# Mutating a nanobody against Mini-ribonuclease 3

The target is Mini-ribonuclease 3 from Eubacteriales.

Target sequence: MEIKDVDMKQPLVLAYIGDSVYEVYVRKYLVEKYNNIKVNELHKKATQFVKAKSQCIIVKNLENELTDKEMSIVKRARNQKSNTIPKNAQVIDYKYATAFEALIGYLYLSNDIERMEYLIQKSIKIIEQI

Starting nanobody, numbered sequentially along the chain: EVQLVESGGGLVQPGGSLRLSCAASGRTSNLALMAWYRQAPGKGRELVAGINFSDITNYADSVKGRFTISRDNAKNTLYLQMNSLRPEDTAVYYCAAGRRLLAFVSNIRESDFSYWGQGTLVTVSS

Structure prediction before any mutation:
Amino acid sequence: MEIKDVDMKQPLVLAYIGDSVYEVYVRKYLVEKYNNIKVNELHKKATQFVKAKSQCIIVKNLENELTDKEMSIVKRARNQKSNTIPKNAQVIDYKYATAFEALIGYLYLSNDIERMEYLIQKSIKIIEQI
Amino acid sequence: EVQLVESGGGLVQPGGSLRLSCAASGRTSNLALMAWYRQAPGKGRELVAGINFSDITNYADSVKGRFTISRDNAKNTLYLQMNSLRPEDTAVYYCAAGRRLLAFVSNIRESDFSYWGQGTLVTVSS
């Protein structure tokens, strides 16, 4: 089954799936990295990768490596109308995090798994080096 | 595309040491998992050691404590330090690499690897 016109989907739809896909990779990474760890500690460590501020950092660091199509997905997601979002600094973090998740969701639904995993690997490295 | 070229094989006496190198070229920035395999005459190919992008390692029981897998990201080179070599370590050693980020270094399968070197012969004999 092929999903058509993935790049025409709304950014929040792309982020809906991208959020889950990214977290699977983060959790797999952490479970393999840490032996005999309690689940509460795994959750704390996963939050450092998936929280909005971290995803904002990730997408900003990746921008120079994105193709034109990928950058258009990121820009659409980042620039969504904000009349329902309160005026504070956290709104900017969420918009950038949505852009990161939409990028992952776009690549996943497009079945470009190799490109998606390349960017996820870099994302993990970026957070590990903070 | 990635090319892998092994070097460092040769003839060594029992108890000796060798260091194998595997130079990777091409699109190497997203290799998630790398490994050394070996194939002795008349036997199937077997995993020797693996290492992932975060430097988590795994070793076959037969080589634990004697062999060390490592890599140098700046040189795109994988290493296998082999100490206390035994005649049963005689084999052709292969470097392998894969891009599958969901592959487990703790449970390596040959299908995790898309790129293989040509091999380097290690002979442990008096």

All structures and all gains or losses in binding described here are computational predictions, unconfirmed by experiment.

## Round 1: F53T

The starting nanobody cannot be placed reliably on the target, so the contacts of its CDR2 residue Phe53 are unknown. What happens when a small, polar threonine replaces the ring?

Result: The variant ranks worse, and the start remains the current lead. Its placement is also uncertain, so contacts cannot explain the difference.

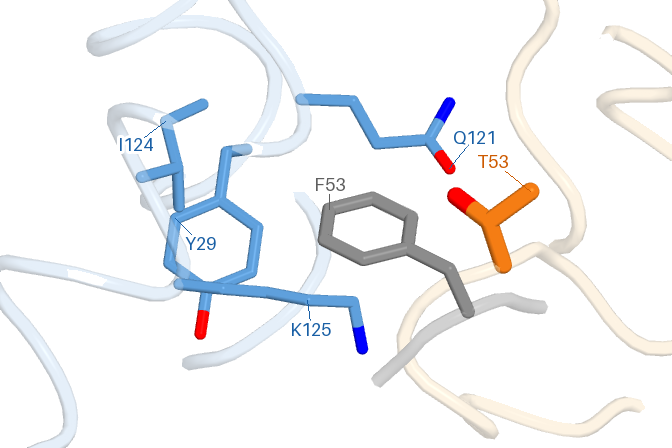
F53T, with the old side chain in gray, the new one in orange, and target Tyr29, Gln121, Ile124 and Lys125 in blue. These views use one predicted model apiece and draw its polar contacts as dashes; the text counts only contacts that most of the models share.

## Round 2: N52R

The neighboring binder residue, Asn52, likewise has no assignable partners. How does a long, positively charged arginine fare here?

Result: It comes out behind in the prediction and is dropped. There is still no dependable pose to suggest why.

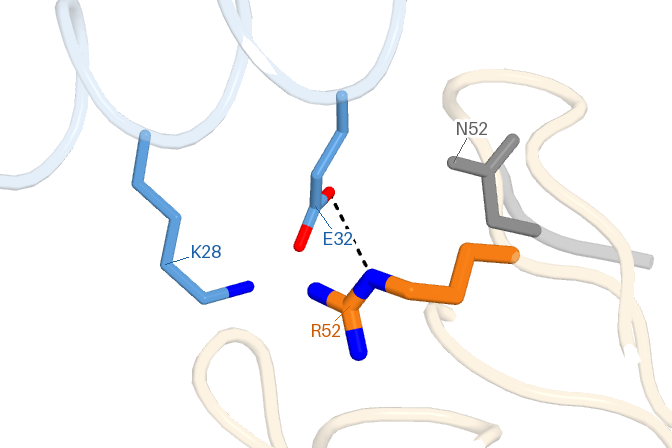
N52R beside target Lys28 and Glu32.

## Round 3: S29D

Binder Ser29 lies in CDR1, its contacts also undefined. What does a negatively charged aspartate do in its place?

Result: The modelled interface improves, and S29D enters the current lead. The nanobody now has a credible pose, with its Asp29 hydrogen-bonded to target Tyr118. A carboxylate is a good acceptor for a tyrosine hydroxyl, which may help settle the loop.

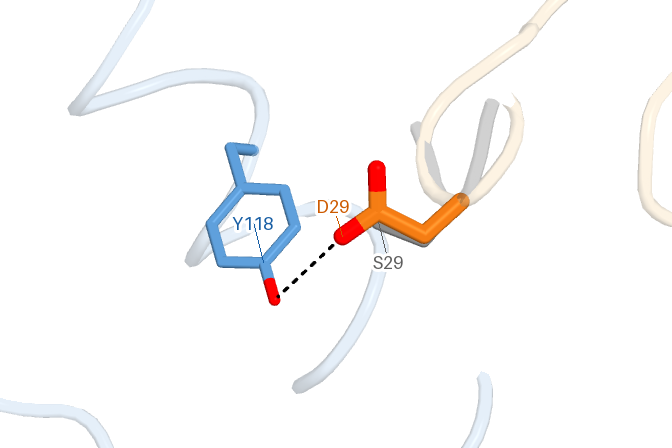
S29D beside target Tyr118.

## Round 4: A103I

In CDR3, binder Ala103 makes a backbone hydrogen bond to target Lys28. How does a larger, branched isoleucine compare?

Result: It ranks better and is carried forward. The backbone bond persists, while binder Leu31 loses a backbone bond to target Gln121, and binder Ser54 and Val105 stop resting against target Tyr29 and Glu32, respectively. These contacts do not explain the gain.

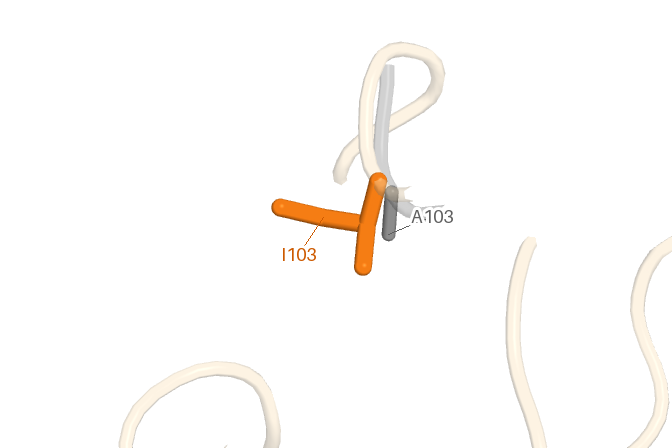
A103I, with no target residue near enough to draw.

## Round 5: L101D

Binder Leu101, in CDR3, nestles among target Tyr25, Glu117, Ile120 and Gln121, with backbone hydrogen bonds to Lys28 and Glu117. What follows if it becomes aspartate?

Result: The mutation is expected to reduce affinity sharply and is discarded. No reliable pose remains. Aspartate probably sacrifices hydrophobic contact while bringing a negative charge close to target Glu117.

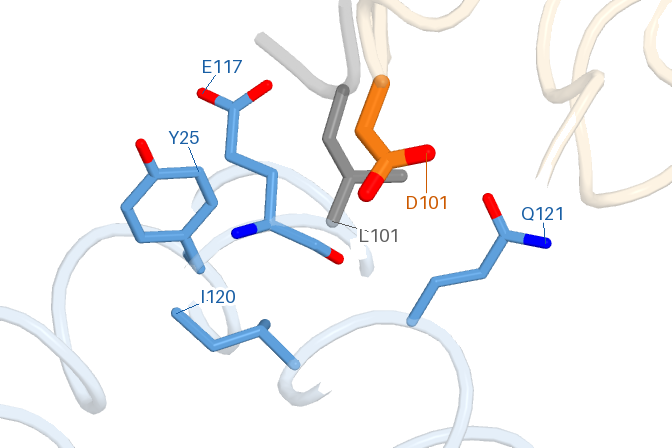
L101D laid onto the earlier design's pose, with target Tyr25, Glu117, Ile120 and Gln121.

## Round 6: S54F

Binder Ser54, in CDR2, only grazes target Tyr29 and Lys33. What is the effect of a large aromatic side chain here?

Result: The variant ranks far worse, so serine stays. The complex becomes uncertain, perhaps because the loop cannot fit a second ring beside binder Phe53.

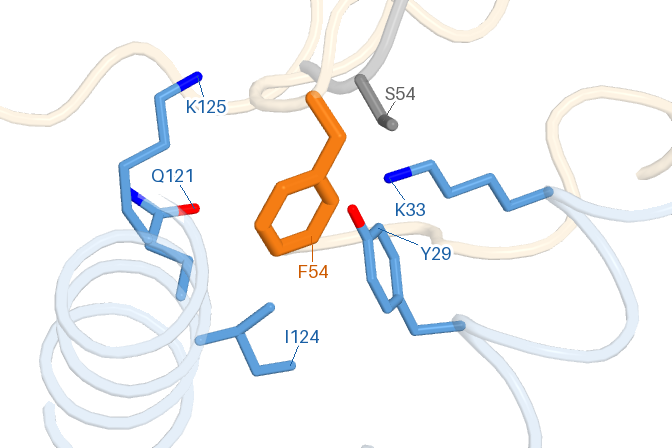
S54F with target Tyr29, Lys33, Gln121, Ile124 and Lys125.

## Round 7: F113L

Binder Phe113, late in CDR3, has no consistent contact with the target. Does exchanging it for leucine matter?

Result: F113L comes out ahead in the prediction and joins the current lead. Leu113 has no regular target partner either. Elsewhere, binder Arg27 gains a salt bridge to target Glu114, while binder Glu1 brings a like charge near that same residue. Any benefit is probably indirect, perhaps through the way CDR3 sits.

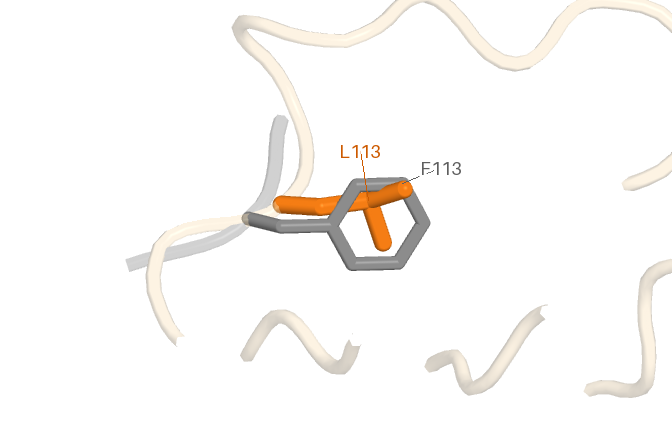
F113L, with no target residue close enough to show.

## Round 8: F53W

In the current lead, binder Phe53 lies against target Tyr29, Gln121, Ile124 and Lys125. How does tryptophan's double ring fare on this patch?

Result: This mutation is expected to enhance affinity and is kept. Trp53 touches the same residues, although the salt bridge from binder Arg27 to target Glu114 disappears. The broader ring plausibly covers more of the patch's nonpolar surface, including the carbon chain of the lysine.

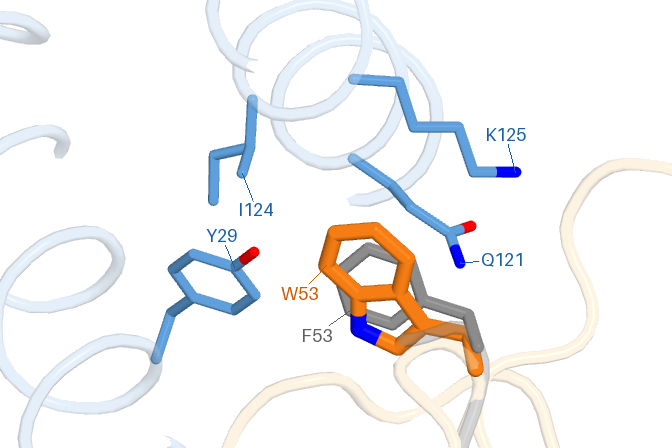
F53W against target Tyr29, Gln121, Ile124 and Lys125.

## Round 9: F104G

Binder Phe104, in CDR3, leans on target Lys28 and Glu32. What happens when glycine removes its side chain?

Result: The modelled interface deteriorates greatly, and Phe104 is retained. The variant has no trustworthy placement. Glycine likely gives up the ring's packing and also loosens the loop.

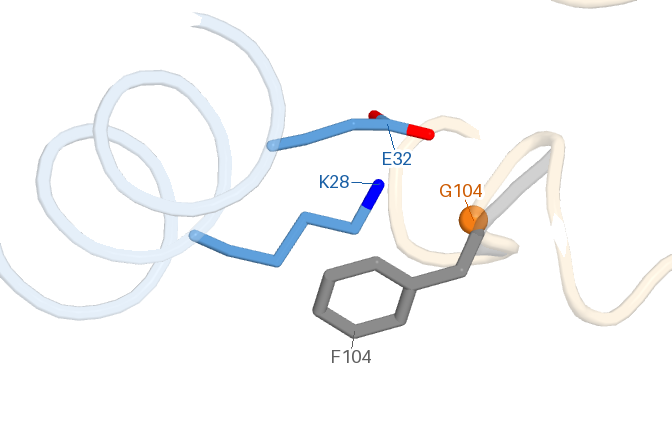
F104G beside target Lys28 and Glu32.

## Round 10: L101Y

Binder Leu101 still contacts target Tyr25, Glu117, Ile120 and Gln121, with its backbone bonds intact. How does the site respond to tyrosine?

Result: The variant falls far behind in the prediction and is set aside. Its pose is unresolved. A long, rigid ring may crowd the site and pull the backbone away from its hydrogen-bond partners.

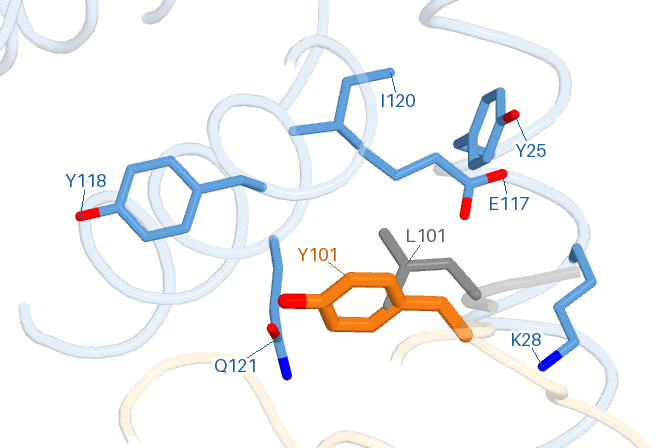
L101Y laid onto the earlier design's pose, with target Tyr25, Lys28, Glu117, Tyr118, Ile120 and Gln121.

## Round 11: L31W

In the current lead, binder Leu31 of CDR1 again makes a backbone hydrogen bond to target Gln121. What does tryptophan do here?

Result: It ranks far worse, and leucine stays. The nanobody no longer docks convincingly. Since the original contact runs through the backbone, the added bulk may act by distorting CDR1.

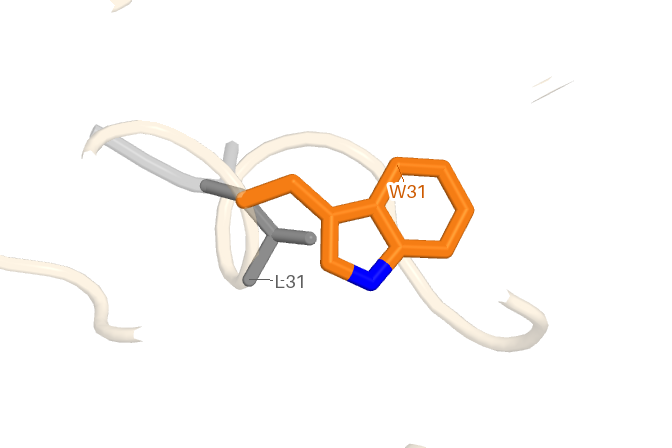
L31W laid onto the earlier design's pose, with no target residue near enough to draw.

## Round 12: F104D

The ring of binder Phe104 meets both a positive target residue, Lys28, and a negative one, Glu32. How does aspartate fare beside this pair?

Result: A large drop in affinity is predicted, and the current lead stands. No clear pose emerges. Any attraction to the lysine seems insufficient to offset lost packing and possible repulsion from the glutamate.

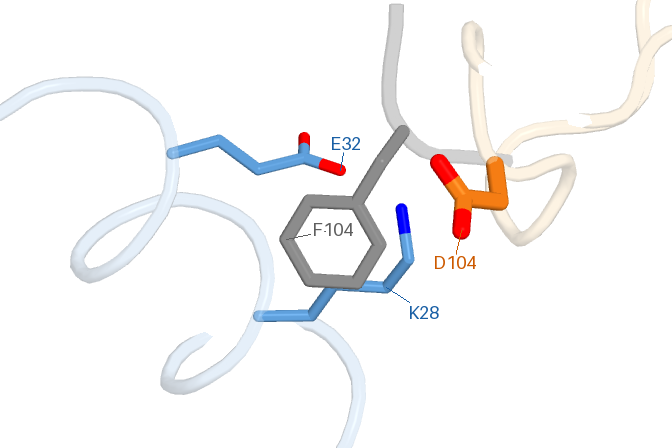
F104D with target Lys28 and Glu32.

## Round 13: F104E

Glutamate carries the same charge on a longer arm. What happens when it replaces binder Phe104 against target Lys28 and Glu32?

Result: This variant also ranks far worse and is dropped, again without a dependable pose. Taken together, glycine, aspartate and glutamate suggest that the shared problem is losing the ring.

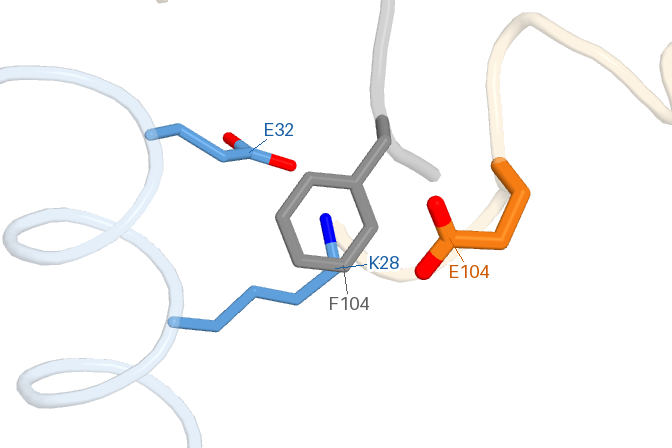
F104E near target Lys28 and Glu32.

## Round 14: W53S

Binder Trp53 covers target Tyr29, Gln121, Ile124 and Lys125. How does a small, polar serine compare?

Result: The modelled interface deteriorates severely, so tryptophan remains. The variant cannot be positioned with confidence. With threonine behind phenylalanine earlier and tryptophan ahead of it, this patch appears to reward a broad aromatic surface.

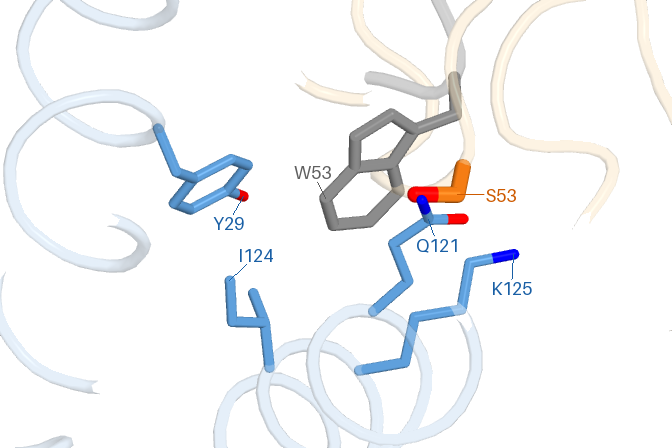
W53S with target Tyr29, Gln121, Ile124 and Lys125.

## Round 15: L101F

Phenylalanine is hydrophobic like leucine and lacks tyrosine's hydroxyl. What follows when it replaces binder Leu101 among target Tyr25, Glu117, Ile120 and Gln121?

Result: It comes out far behind in the prediction, leaving Leu101 in place. The pose is again uncertain. Both aromatic replacements fare poorly, which suggests that size and shape matter here as well as hydrophobicity.

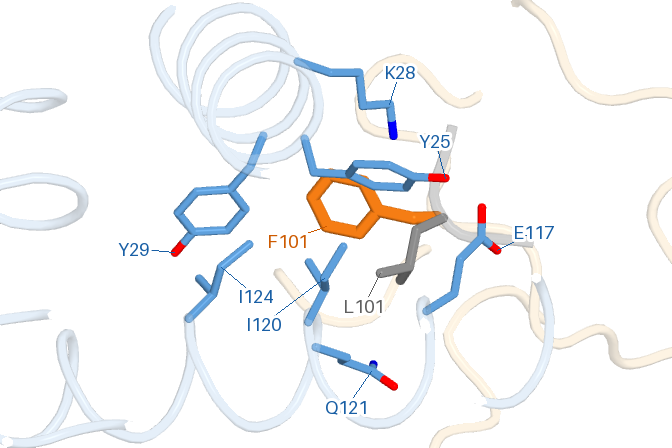
L101F laid onto the earlier design's pose, with target residues including Tyr25, Glu117, Ile120 and Gln121.

## Round 16: L31S

Binder Leu31 bonds to target Gln121 through its backbone. What is the effect of shrinking its side chain to serine?

Result: The mutation is expected to reduce affinity and is not kept. Ser31 loses the hydrogen bond and only brushes target Gln121. Since both a larger and a smaller residue rank worse, leucine may be well sized to hold the backbone in position.

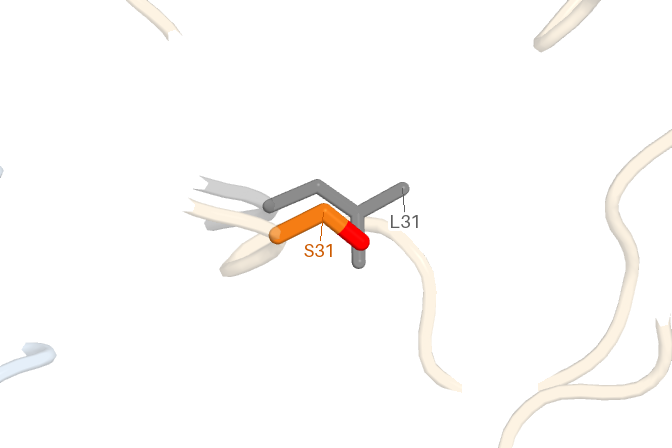
L31S, with no target residue within drawing range.

## Round 17: D29Y

In the current lead, binder Asp29 now makes a backbone hydrogen bond to target Lys125. What changes with tyrosine at this position?

Result: The ranking is essentially unchanged, and the current lead keeps aspartate. The new tyrosine rests against target Tyr118, a contact that may roughly compensate for the lost hydrogen bond.

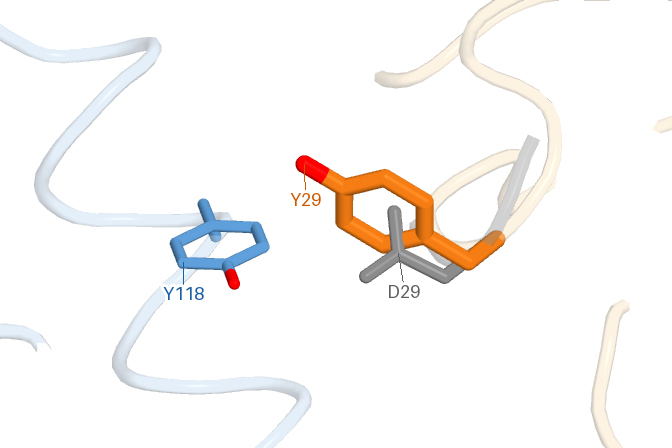
D29Y beside target Tyr118.

## The final design: S29D, F53W, A103I and F113L

The best design overall is the one from round 8, carrying these four mutations. It ranks far better than the start, and its interface is predicted with moderate confidence.

Final sequence: EVQLVESGGGLVQPGGSLRLSCAASGRTDNLALMAWYRQAPGKGRELVAGINWSDITNYADSVKGRFTISRDNAKNTLYLQMNSLRPEDTAVYYCAAGRRLLIFVSNIRESDLSYWGQGTLVTVSS

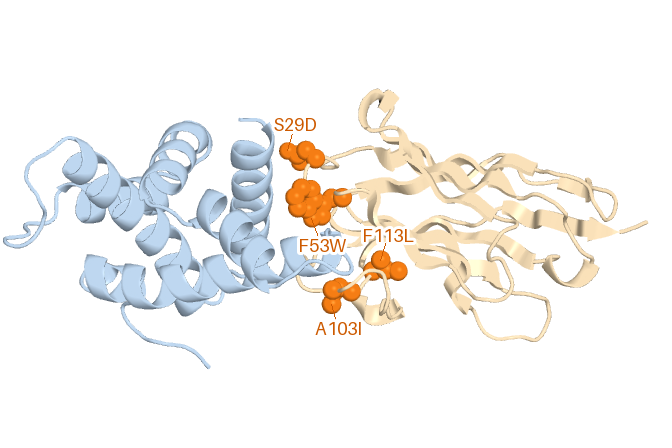
The final complex, with the target in pale blue, the binder in pale orange, and side chains that differ from the start as orange spheres.

## What this target wants from a binder

The predictions favor a binder that covers the target's helices around Tyr25 to Lys33 and Glu114 to Lys125 with well-fitted hydrophobic side chains. Three binder positions appear to carry this packing. Position 53 favors a large aromatic, with tryptophan the best tried, over target Tyr29 and Ile124. Position 101 favors leucine beside target Tyr25 and Ile120, and position 104 favors phenylalanine across target Lys28 and Glu32.

Backbone hydrogen bonds also tie the modelled loops down, from binder residues 101, 103 and 105 in CDR3 and 29 and 31 in CDR1. Binder Asn52 adds a hydrogen bond to target Glu32, and binder Arg99, never varied, forms a salt bridge with target Glu114. The predictions prefer Leu31, Ile103 and Leu113 in the binder, possibly for loop shape, while position 29 accepts aspartate or tyrosine about equally.

The binder changes that the predictions disfavor are small polar residues at 53, aspartate or aromatic rings at 101, glycine or acids at 104, arginine at 52, phenylalanine at 54, and tryptophan or serine at 31.